# Tuning a minibinder against GrpE, one side chain at a time

The target is protein GrpE from Pseudomonadota.

Target sequence: MTDNNENEVNEITEETSEAIHTDDAEMDDSVPVEENLQEKIDEQWDKILRLQAEIENLRKRNVKDIESAAKASIERVFQEIIPVIDSFEIGMTIDKEKDDGIETFIAGQEATYKQFISILDKFSIEVIDPKDMKFDSENHEAMSIVEDENTEPGYIVNVIQKGYRLQNRLLRPARVIVSSETEKD

Starting binder sequence: NGKSKKERKKASARQAIEFAPVIKLILEYILKEFFGEDDPDENKKQFEELIKRVEKIIEKFEELVNS

The predicted pose of the binder on its target:
Amino acid sequence: MTDNNENEVNEITEETSEAIHTDDAEMDDSVPVEENLQEKIDEQWDKILRLQAEIENLRKRNVKDIESAAKASIERVFQEIIPVIDSFEIGMTIDKEKDDGIETFIAGQEATYKQFISILDKFSIEVIDPKDMKFDSENHEAMSIVEDENTEPGYIVNVIQKGYRLQNRLLRPARVIVSSETEKD
Amino acid sequence: NGKSKKERKKASARQAIEFAPVIKLILEYILKEFFGEDDPDENKKQFEELIKRVEKIIEKFEELVNS
């Protein structure tokens, strides 16, 4: 007749389990309790196996989603770098065109440099320029070691070439000169 | 200070030389990290072309500094 009959139609009764009486003896309640528990164990085991397969499928999809997001970010970096390269190339044509272009050339290169720095900031690219900082072999490469009375031993005297880090990956270490202890006596 | 126009162009070229290789470094990192050697992706070809353009820029500025 209605859903109440589907649910035991006795209304109504407690919401227990069954709740379950009923009709009950003709329904499969003739199965011993031990066998009913075994059927529930088997059902739970099947659920576990299905959930494990679902987890594996989610992991595969997650890998694909991460790759797609990385590729989209790379396309954004590409689109931002092209105007910087264009500006460099335009500056080179100024040198070929006129002597009066020296001020324009200098201004163009300064603008191009500022544009490039803005892109580094936008994509969280870190500049490693560690003058007067302690030498750190993870981010720095020592090209030479010198005695410098103005710089504490183990600290960087001079940065020969700046380093760069893209997010958590080192693109290039800073190349530096490190101070050493003065030999005594 | 009596620096000539040529000397000021050399100084500006030296500044540009400091960061143009960084652009190349970034492009090469992206090419290596996100594209395989035989990847047919059109963006790979565009990255390779940009690297060549940056190499020409570096060569031009080195010539300016040395002249």

The structures and binding effects described here may be plausible, but all are computed predictions, not measurements.

## Step 1: F61R

F61R likely makes the binder looser than the reference, meaning the best design so far, which for now is the starting sequence. F61 sits on the binder's second helix, with its ring against the target's F88, M92, F105 and Q109.

The arginine variant cannot be placed on the target with confidence, so its contacts are unknown. A reasonable inference is that this largely nonpolar patch suits an aromatic ring better than a charged group. F61 stays.

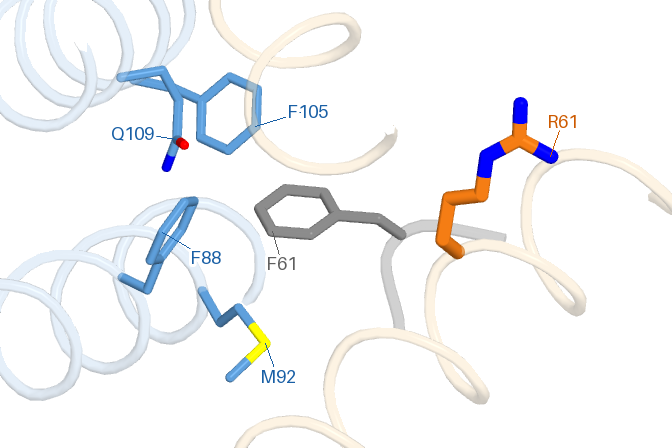
F61R, with the variant overlaid on the reference pose, showing the old side chain in gray, the new one in orange, and target residues F88, M92, F105 and Q109 in blue. In every panel, a dashed line is a polar contact in that particular model; the description keeps to bonds found in a majority of the models.

## Step 2: K9F

Binding to GrpE under K9F is predicted to be greatly improved. The original lysine, near the start of the binder's first helix, touches the target's I102. Phenylalanine lies against the target's K96 and F105, and farther along the same helix, binder A20 gains contact with target F88.

The ring probably helps by offering a broad nonpolar surface to F105 and to the hydrocarbon stem of K96. Removing a positive charge near that target lysine may help too. K9F joins the reference.

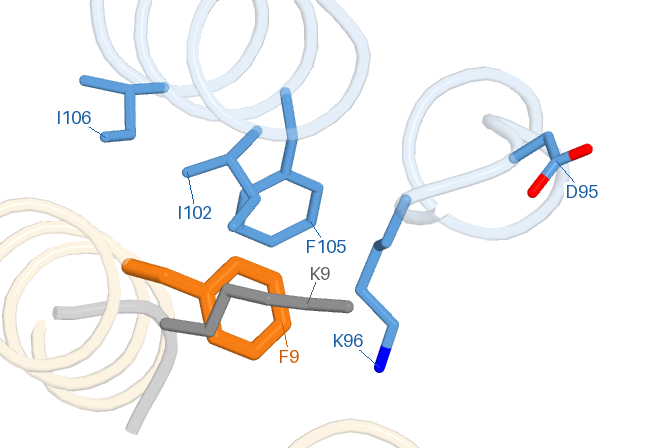
K9F beside target residues D95, K96, I102, F105 and I106.

## Step 3: F19Q

Carrying F19Q, the binder is predicted to bind better than the reference. In the middle of the first helix, F19 rests against the target's Y113 and F116, and glutamine keeps both partners. Elsewhere, binder S12 and A13 pick up target I106 and F105 respectively, while binder F61 loses target F88.

The contacts at position 19 do not explain the gain. Perhaps the slimmer, more flexible side chain lets the helix settle more comfortably. F19Q is carried forward alongside K9F.

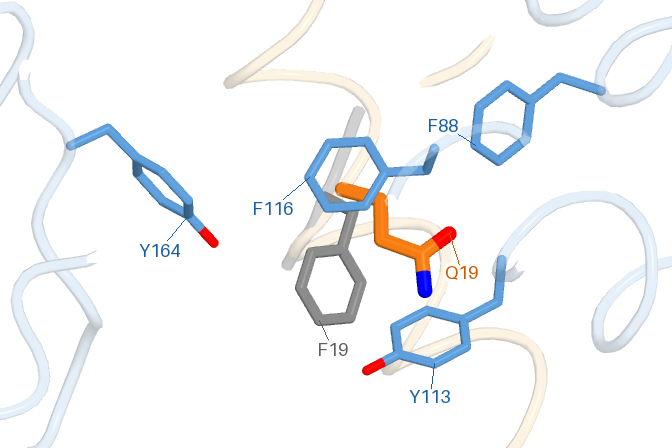
F19Q with target residues F88, Y113, F116 and Y164.

## Step 4: V54G

V54G likely makes for a much looser binder than the reference. From the second helix, valine presses against the target's I85, whereas glycine makes no lasting contact with GrpE. The binder's I23, I26 and F47 also lose their respective contacts with target I85, I81 and V77.

Removing the side chain probably leaves a gap in the hydrophobic packing, and glycine's flexibility may weaken the helix as well. The reference keeps V54.

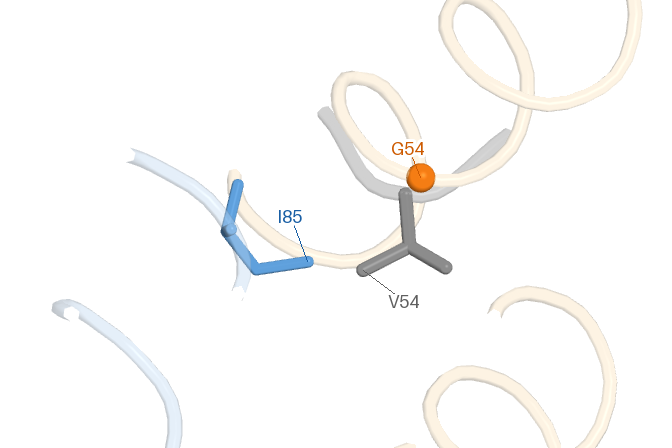
V54G next to target residue I85.

## Step 5: F61G

Under F61G, predicted binding is impaired. In the reference, this second-helix ring covers the target's M92, F105 and Q109. Glycine only grazes M92.

New contacts elsewhere, including a hydrogen bond from binder S67 to target K96, do not make up the difference. With both arginine and glycine falling short, the position appears to need nonpolar bulk, and F61 is retained.

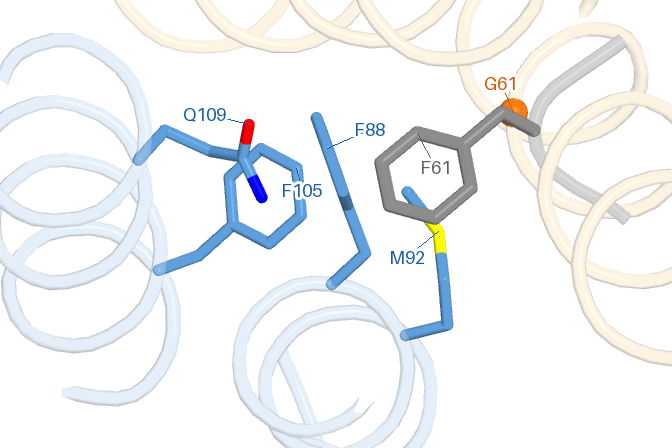
F61G among target residues F88, M92, F105 and Q109.

## Step 6: P21S

With P21S, the binder improves on the reference in modelled binding. The proline sits within the first helix and only brushes the target's R172. Serine has no consistent target contact, but its neighbours gain some: binder E18 forms a salt bridge with R172, and binder Q19 reaches target F88. A few other contacts drop away, including binder S12 with target I106.

Proline lacks the backbone NH needed for regular helical hydrogen bonding, so replacing it plausibly lets the helix position nearby side chains better. P21S joins K9F and F19Q in the reference.

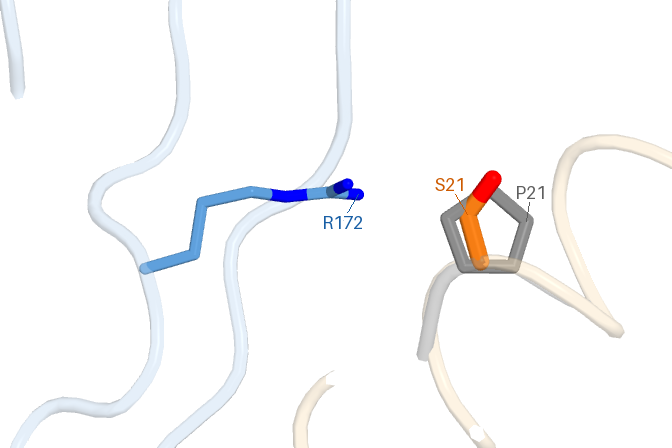
P21S near target residue R172.

## Step 7: Q46K

Q46K likely leaves the binder neither tighter nor looser than the reference. At this second-helix position, glutamine and lysine both lean on the target's F78. Each has a hydrocarbon stem ahead of its polar tip, which may be all this contact requires.

A hydrogen bond between binder Y29 and target R169 disappears at no evident cost. The change is not carried forward.

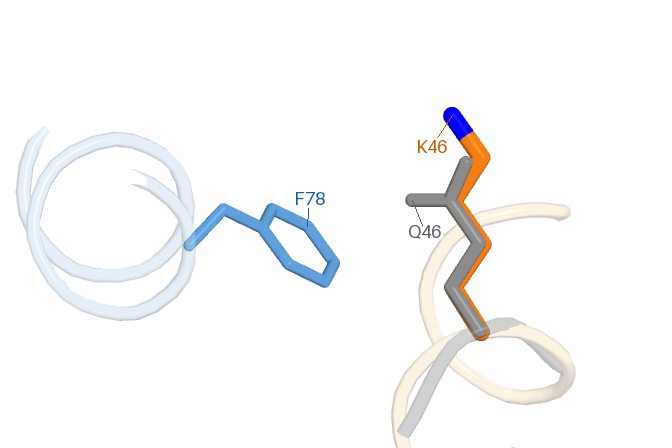
Q46K beside target residue F78.

## Step 8: R8M

Binding under R8M is expected to be preserved. R8, early in the binder's first helix, lies against the target's I106, and methionine does the same. The hydrogen bond from binder Y29 to target R169 is again absent.

An isoleucine offers nothing for a charge to pair with, so methionine probably just stands in for the nonpolar part of arginine. The reference keeps R8.

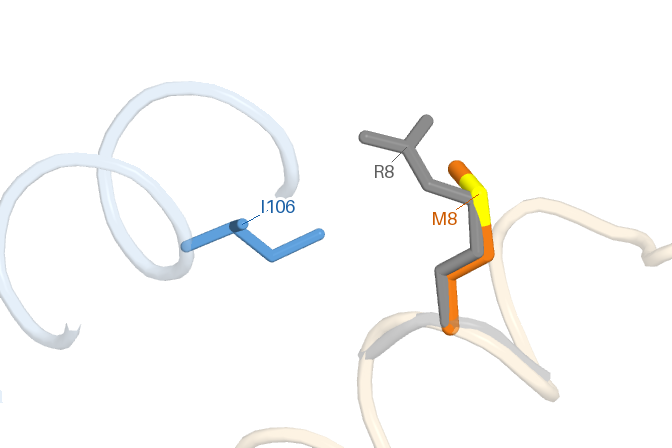
R8M next to target residue I106.

## Step 9: F9L

Carrying F9L, the binder is essentially unchanged from the reference in predicted binding. Leucine meets the same target residues that phenylalanine now does: K96, I102 and F105. Nearby on the first helix, binder S12 and A13 lose touch with F105, while binder E18 gains a hydrogen bond to target Y164.

This suggests that position 9 needs a sizeable hydrophobic group, which does not have to be aromatic. F9 stays.

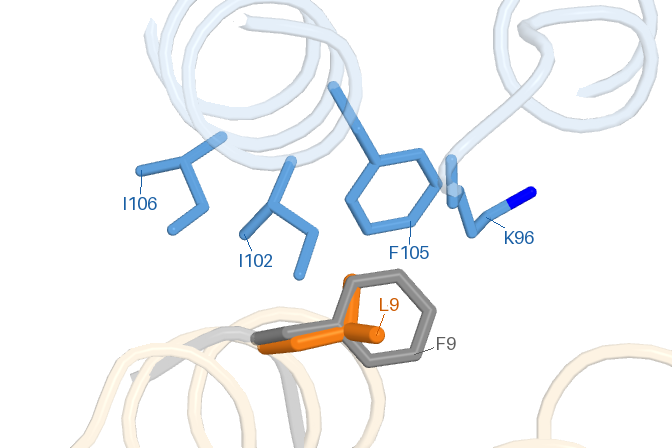
F9L with target residues K96, I102, F105 and I106.

## Step 10: I23Q

I23Q likely makes the binder far looser than the reference. Isoleucine projects from the first helix onto the target's I85 and F116. Glutamine still reaches F116 but trades I85 for target V84.

The side chain remains in contact, so the problem is probably chemical. Burying an amide among nonpolar residues costs it hydrogen bonds to water without supplying replacements. The same amino acid that suits position 19 fares badly one helical turn away, and I23 is retained.

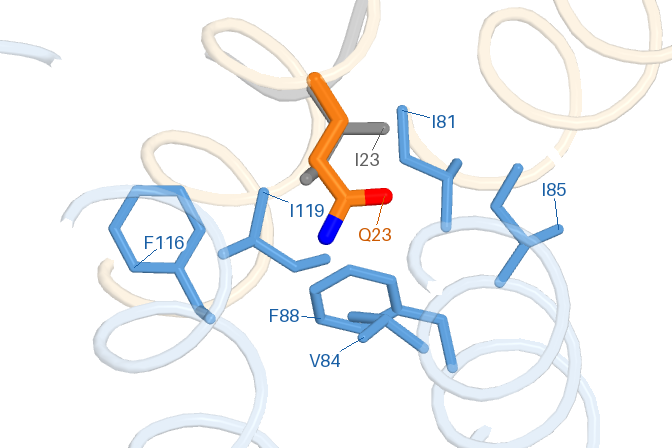
I23Q among target residues I81, V84, I85, F88, F116 and I119.

## Step 11: V54Y

Computed binding to GrpE is impaired under V54Y. Where valine touches only the target's I85, tyrosine extends from the second helix to target I81, I85 and F88, and hydrogen bonds to the backbone of I81 and I85.

Its neighbours rearrange, however: binder I23 shifts from target I85 to I81 and V84, and binder Q19 loses target F88. The large ring may crowd a spot that is already well filled, outweighing its added contacts. V54 stays.

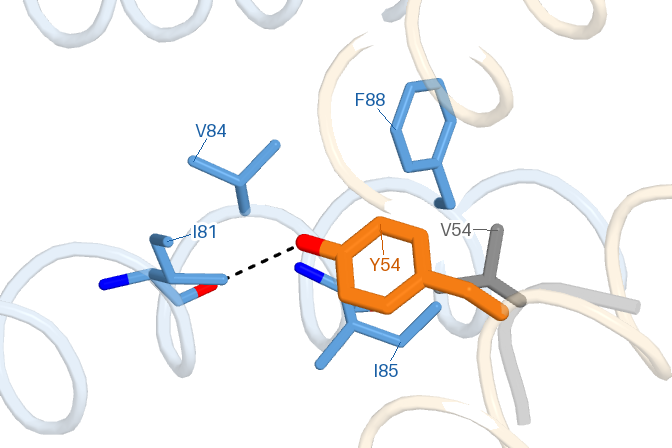
V54Y with target residues I81, V84, I85 and F88.

## Step 12: V54L

With V54L, the binder is predicted to bind about as well as the reference. Leucine keeps valine's contact with the target's I85. Binder I23 moves from I85 to target V84, and binder F34 and F35 lose target A70 and I74 respectively, with little net effect.

Taken with glycine and tyrosine, this suggests that position 54 calls for a medium-sized aliphatic side chain. Leucine offers no clear advantage, so valine remains.

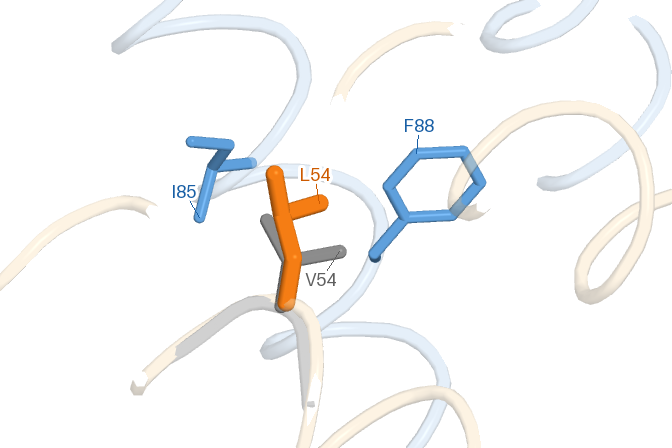
V54L beside target residues I85 and F88.

## Step 13: E18F

E18F likely loosens binding relative to the reference. The glutamate, on the binder's first helix, forms a salt bridge with the target's R172. Phenylalanine gives that up and rests against target Y164.

The aromatic contact seems a poor trade for the charge pair, which fits the idea that this salt bridge contributes to the benefit of P21S. The reference keeps E18.

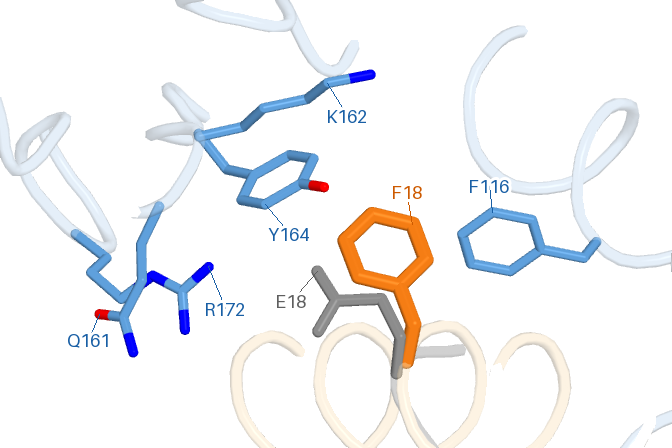
E18F with target residues F116, Q161, K162, Y164 and R172.

## Step 14: Y29E

Modelled binding is preserved under Y29E. Toward the end of the first helix, tyrosine lies against the target's L166, R169 and L171 and hydrogen bonds to R169. Glutamate keeps these neighbours and forms a salt bridge with R169, while binder I23 loses target I85.

The charge pair may compensate for the smaller packing surface, making these comparable ways to engage the arginine. Y29 stays in the reference.

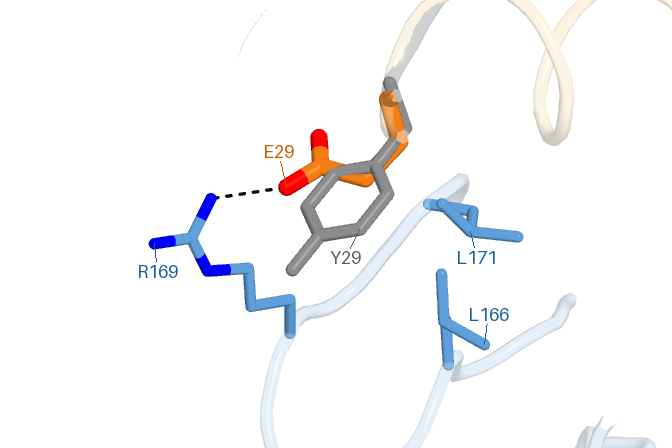
Y29E beside target residues L166, R169 and L171.

## Step 15: A16G

Carrying A16G, the binder is about level with the reference in expected binding. Alanine's methyl group, on the first helix, sits against the target's F88 and Q109, which glycine hardly reaches. Binder S12 and A13 also lose target F105.

Meanwhile, binder F61 gains contact with both F88 and Q109. That compensation may be why glycine is tolerated here. The change is not kept.

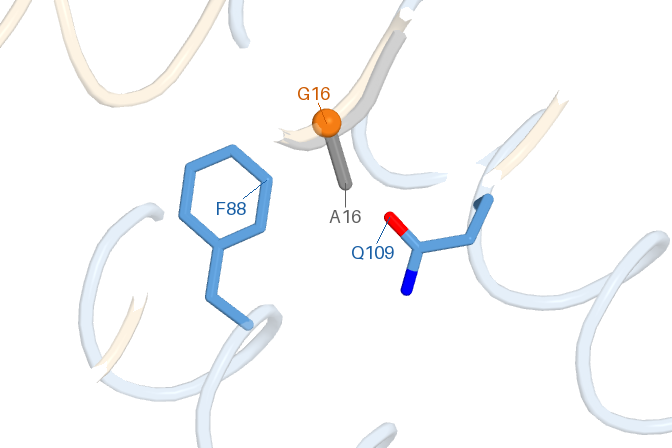
A16G near target residues F88 and Q109.

## Step 16: R8L

R8L likely makes binding neither tighter nor looser than in the reference. Arginine rests on the target's I106, while the shorter leucine only skims it, and no other contacts shift.

With methionine also making little difference, neither the charge at binder position 8 nor its contact with I106 appears to contribute much. R8 is retained.

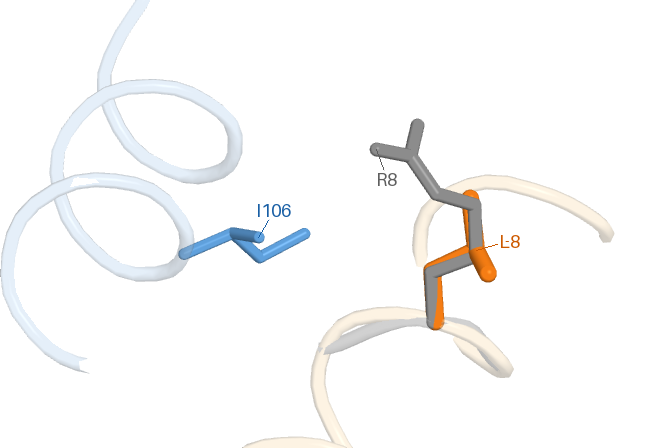
R8L next to target residue I106.

## Step 17: F9Y

Binding under F9Y is predicted to hold steady. Tyrosine occupies the same first-helix site as phenylalanine, against the target's K96, I102 and F105. The hydrogen bond from binder Y29 to target R169 is lost, as in several other neutral variants.

The added hydroxyl seems to matter little, consistent with nonpolar surface doing the work at position 9. The reference keeps F9.

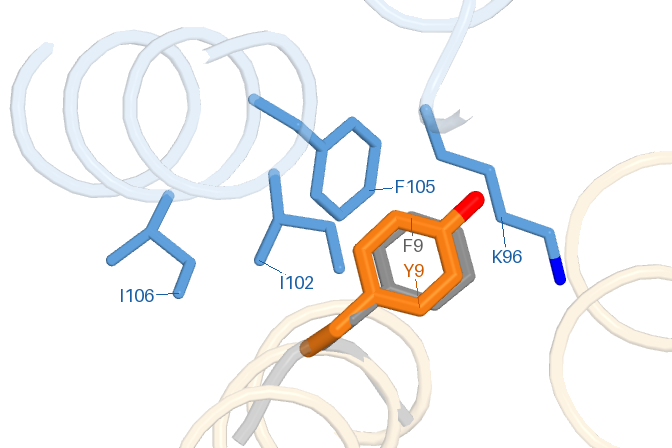
F9Y with target residues K96, I102, F105 and I106.

## What GrpE wants from a binder

The best design overall is the reference set in step 6, carrying K9F, F19Q and P21S. It is predicted to bind far better than the starting design, and its interface is modelled with confidence.

Final binder sequence: NGKSKKERFKASARQAIEQASVIKLILEYILKEFFGEDDPDENKKQFEELIKRVEKIIEKFEELVNS

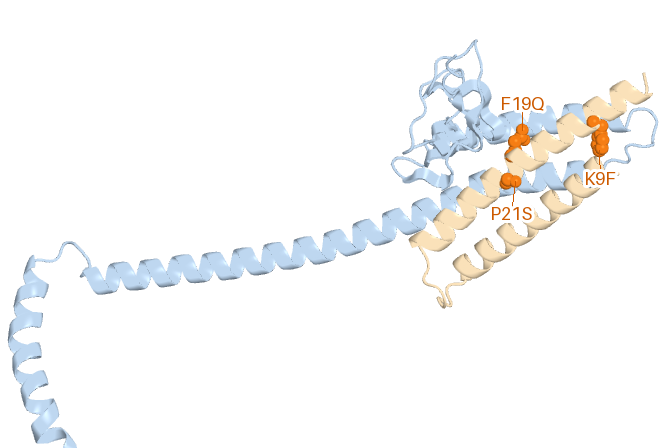
The whole final complex, with GrpE in pale blue, the binder in pale orange, and the side chains changed by K9F, F19Q and P21S as orange spheres.

The predictions favor two helices presenting a well-fitted hydrophobic face to GrpE. At its centre, binder I23 and V54 meet the target's I85, with I23 also reaching target F116. These positions suffer the largest predicted losses. Position 23 favors nonpolar isoleucine over glutamine, and position 54 favors valine or leucine. Binder F47, L50 and I57 extend this face in the model, though no step tests them.

Around the target's F105, the predictions favor substantial nonpolar side chains: phenylalanine, leucine or tyrosine at binder position 9, and phenylalanine at 61. Polar residues have their places too. Glutamine outperforms phenylalanine at binder position 19, glutamate at 18 pairs with target R172, and either tyrosine or glutamate at 29 can engage target R169. Position 21 does better with serine than proline, probably for the sake of the helix, while positions 8, 16 and 46 tolerate the changes tried.

The predicted liabilities are lysine at binder position 9, proline at 21, an amide at 23, glycine or bulky tyrosine at 54, glycine or arginine at 61, and an aromatic ring in place of the salt bridge at 18.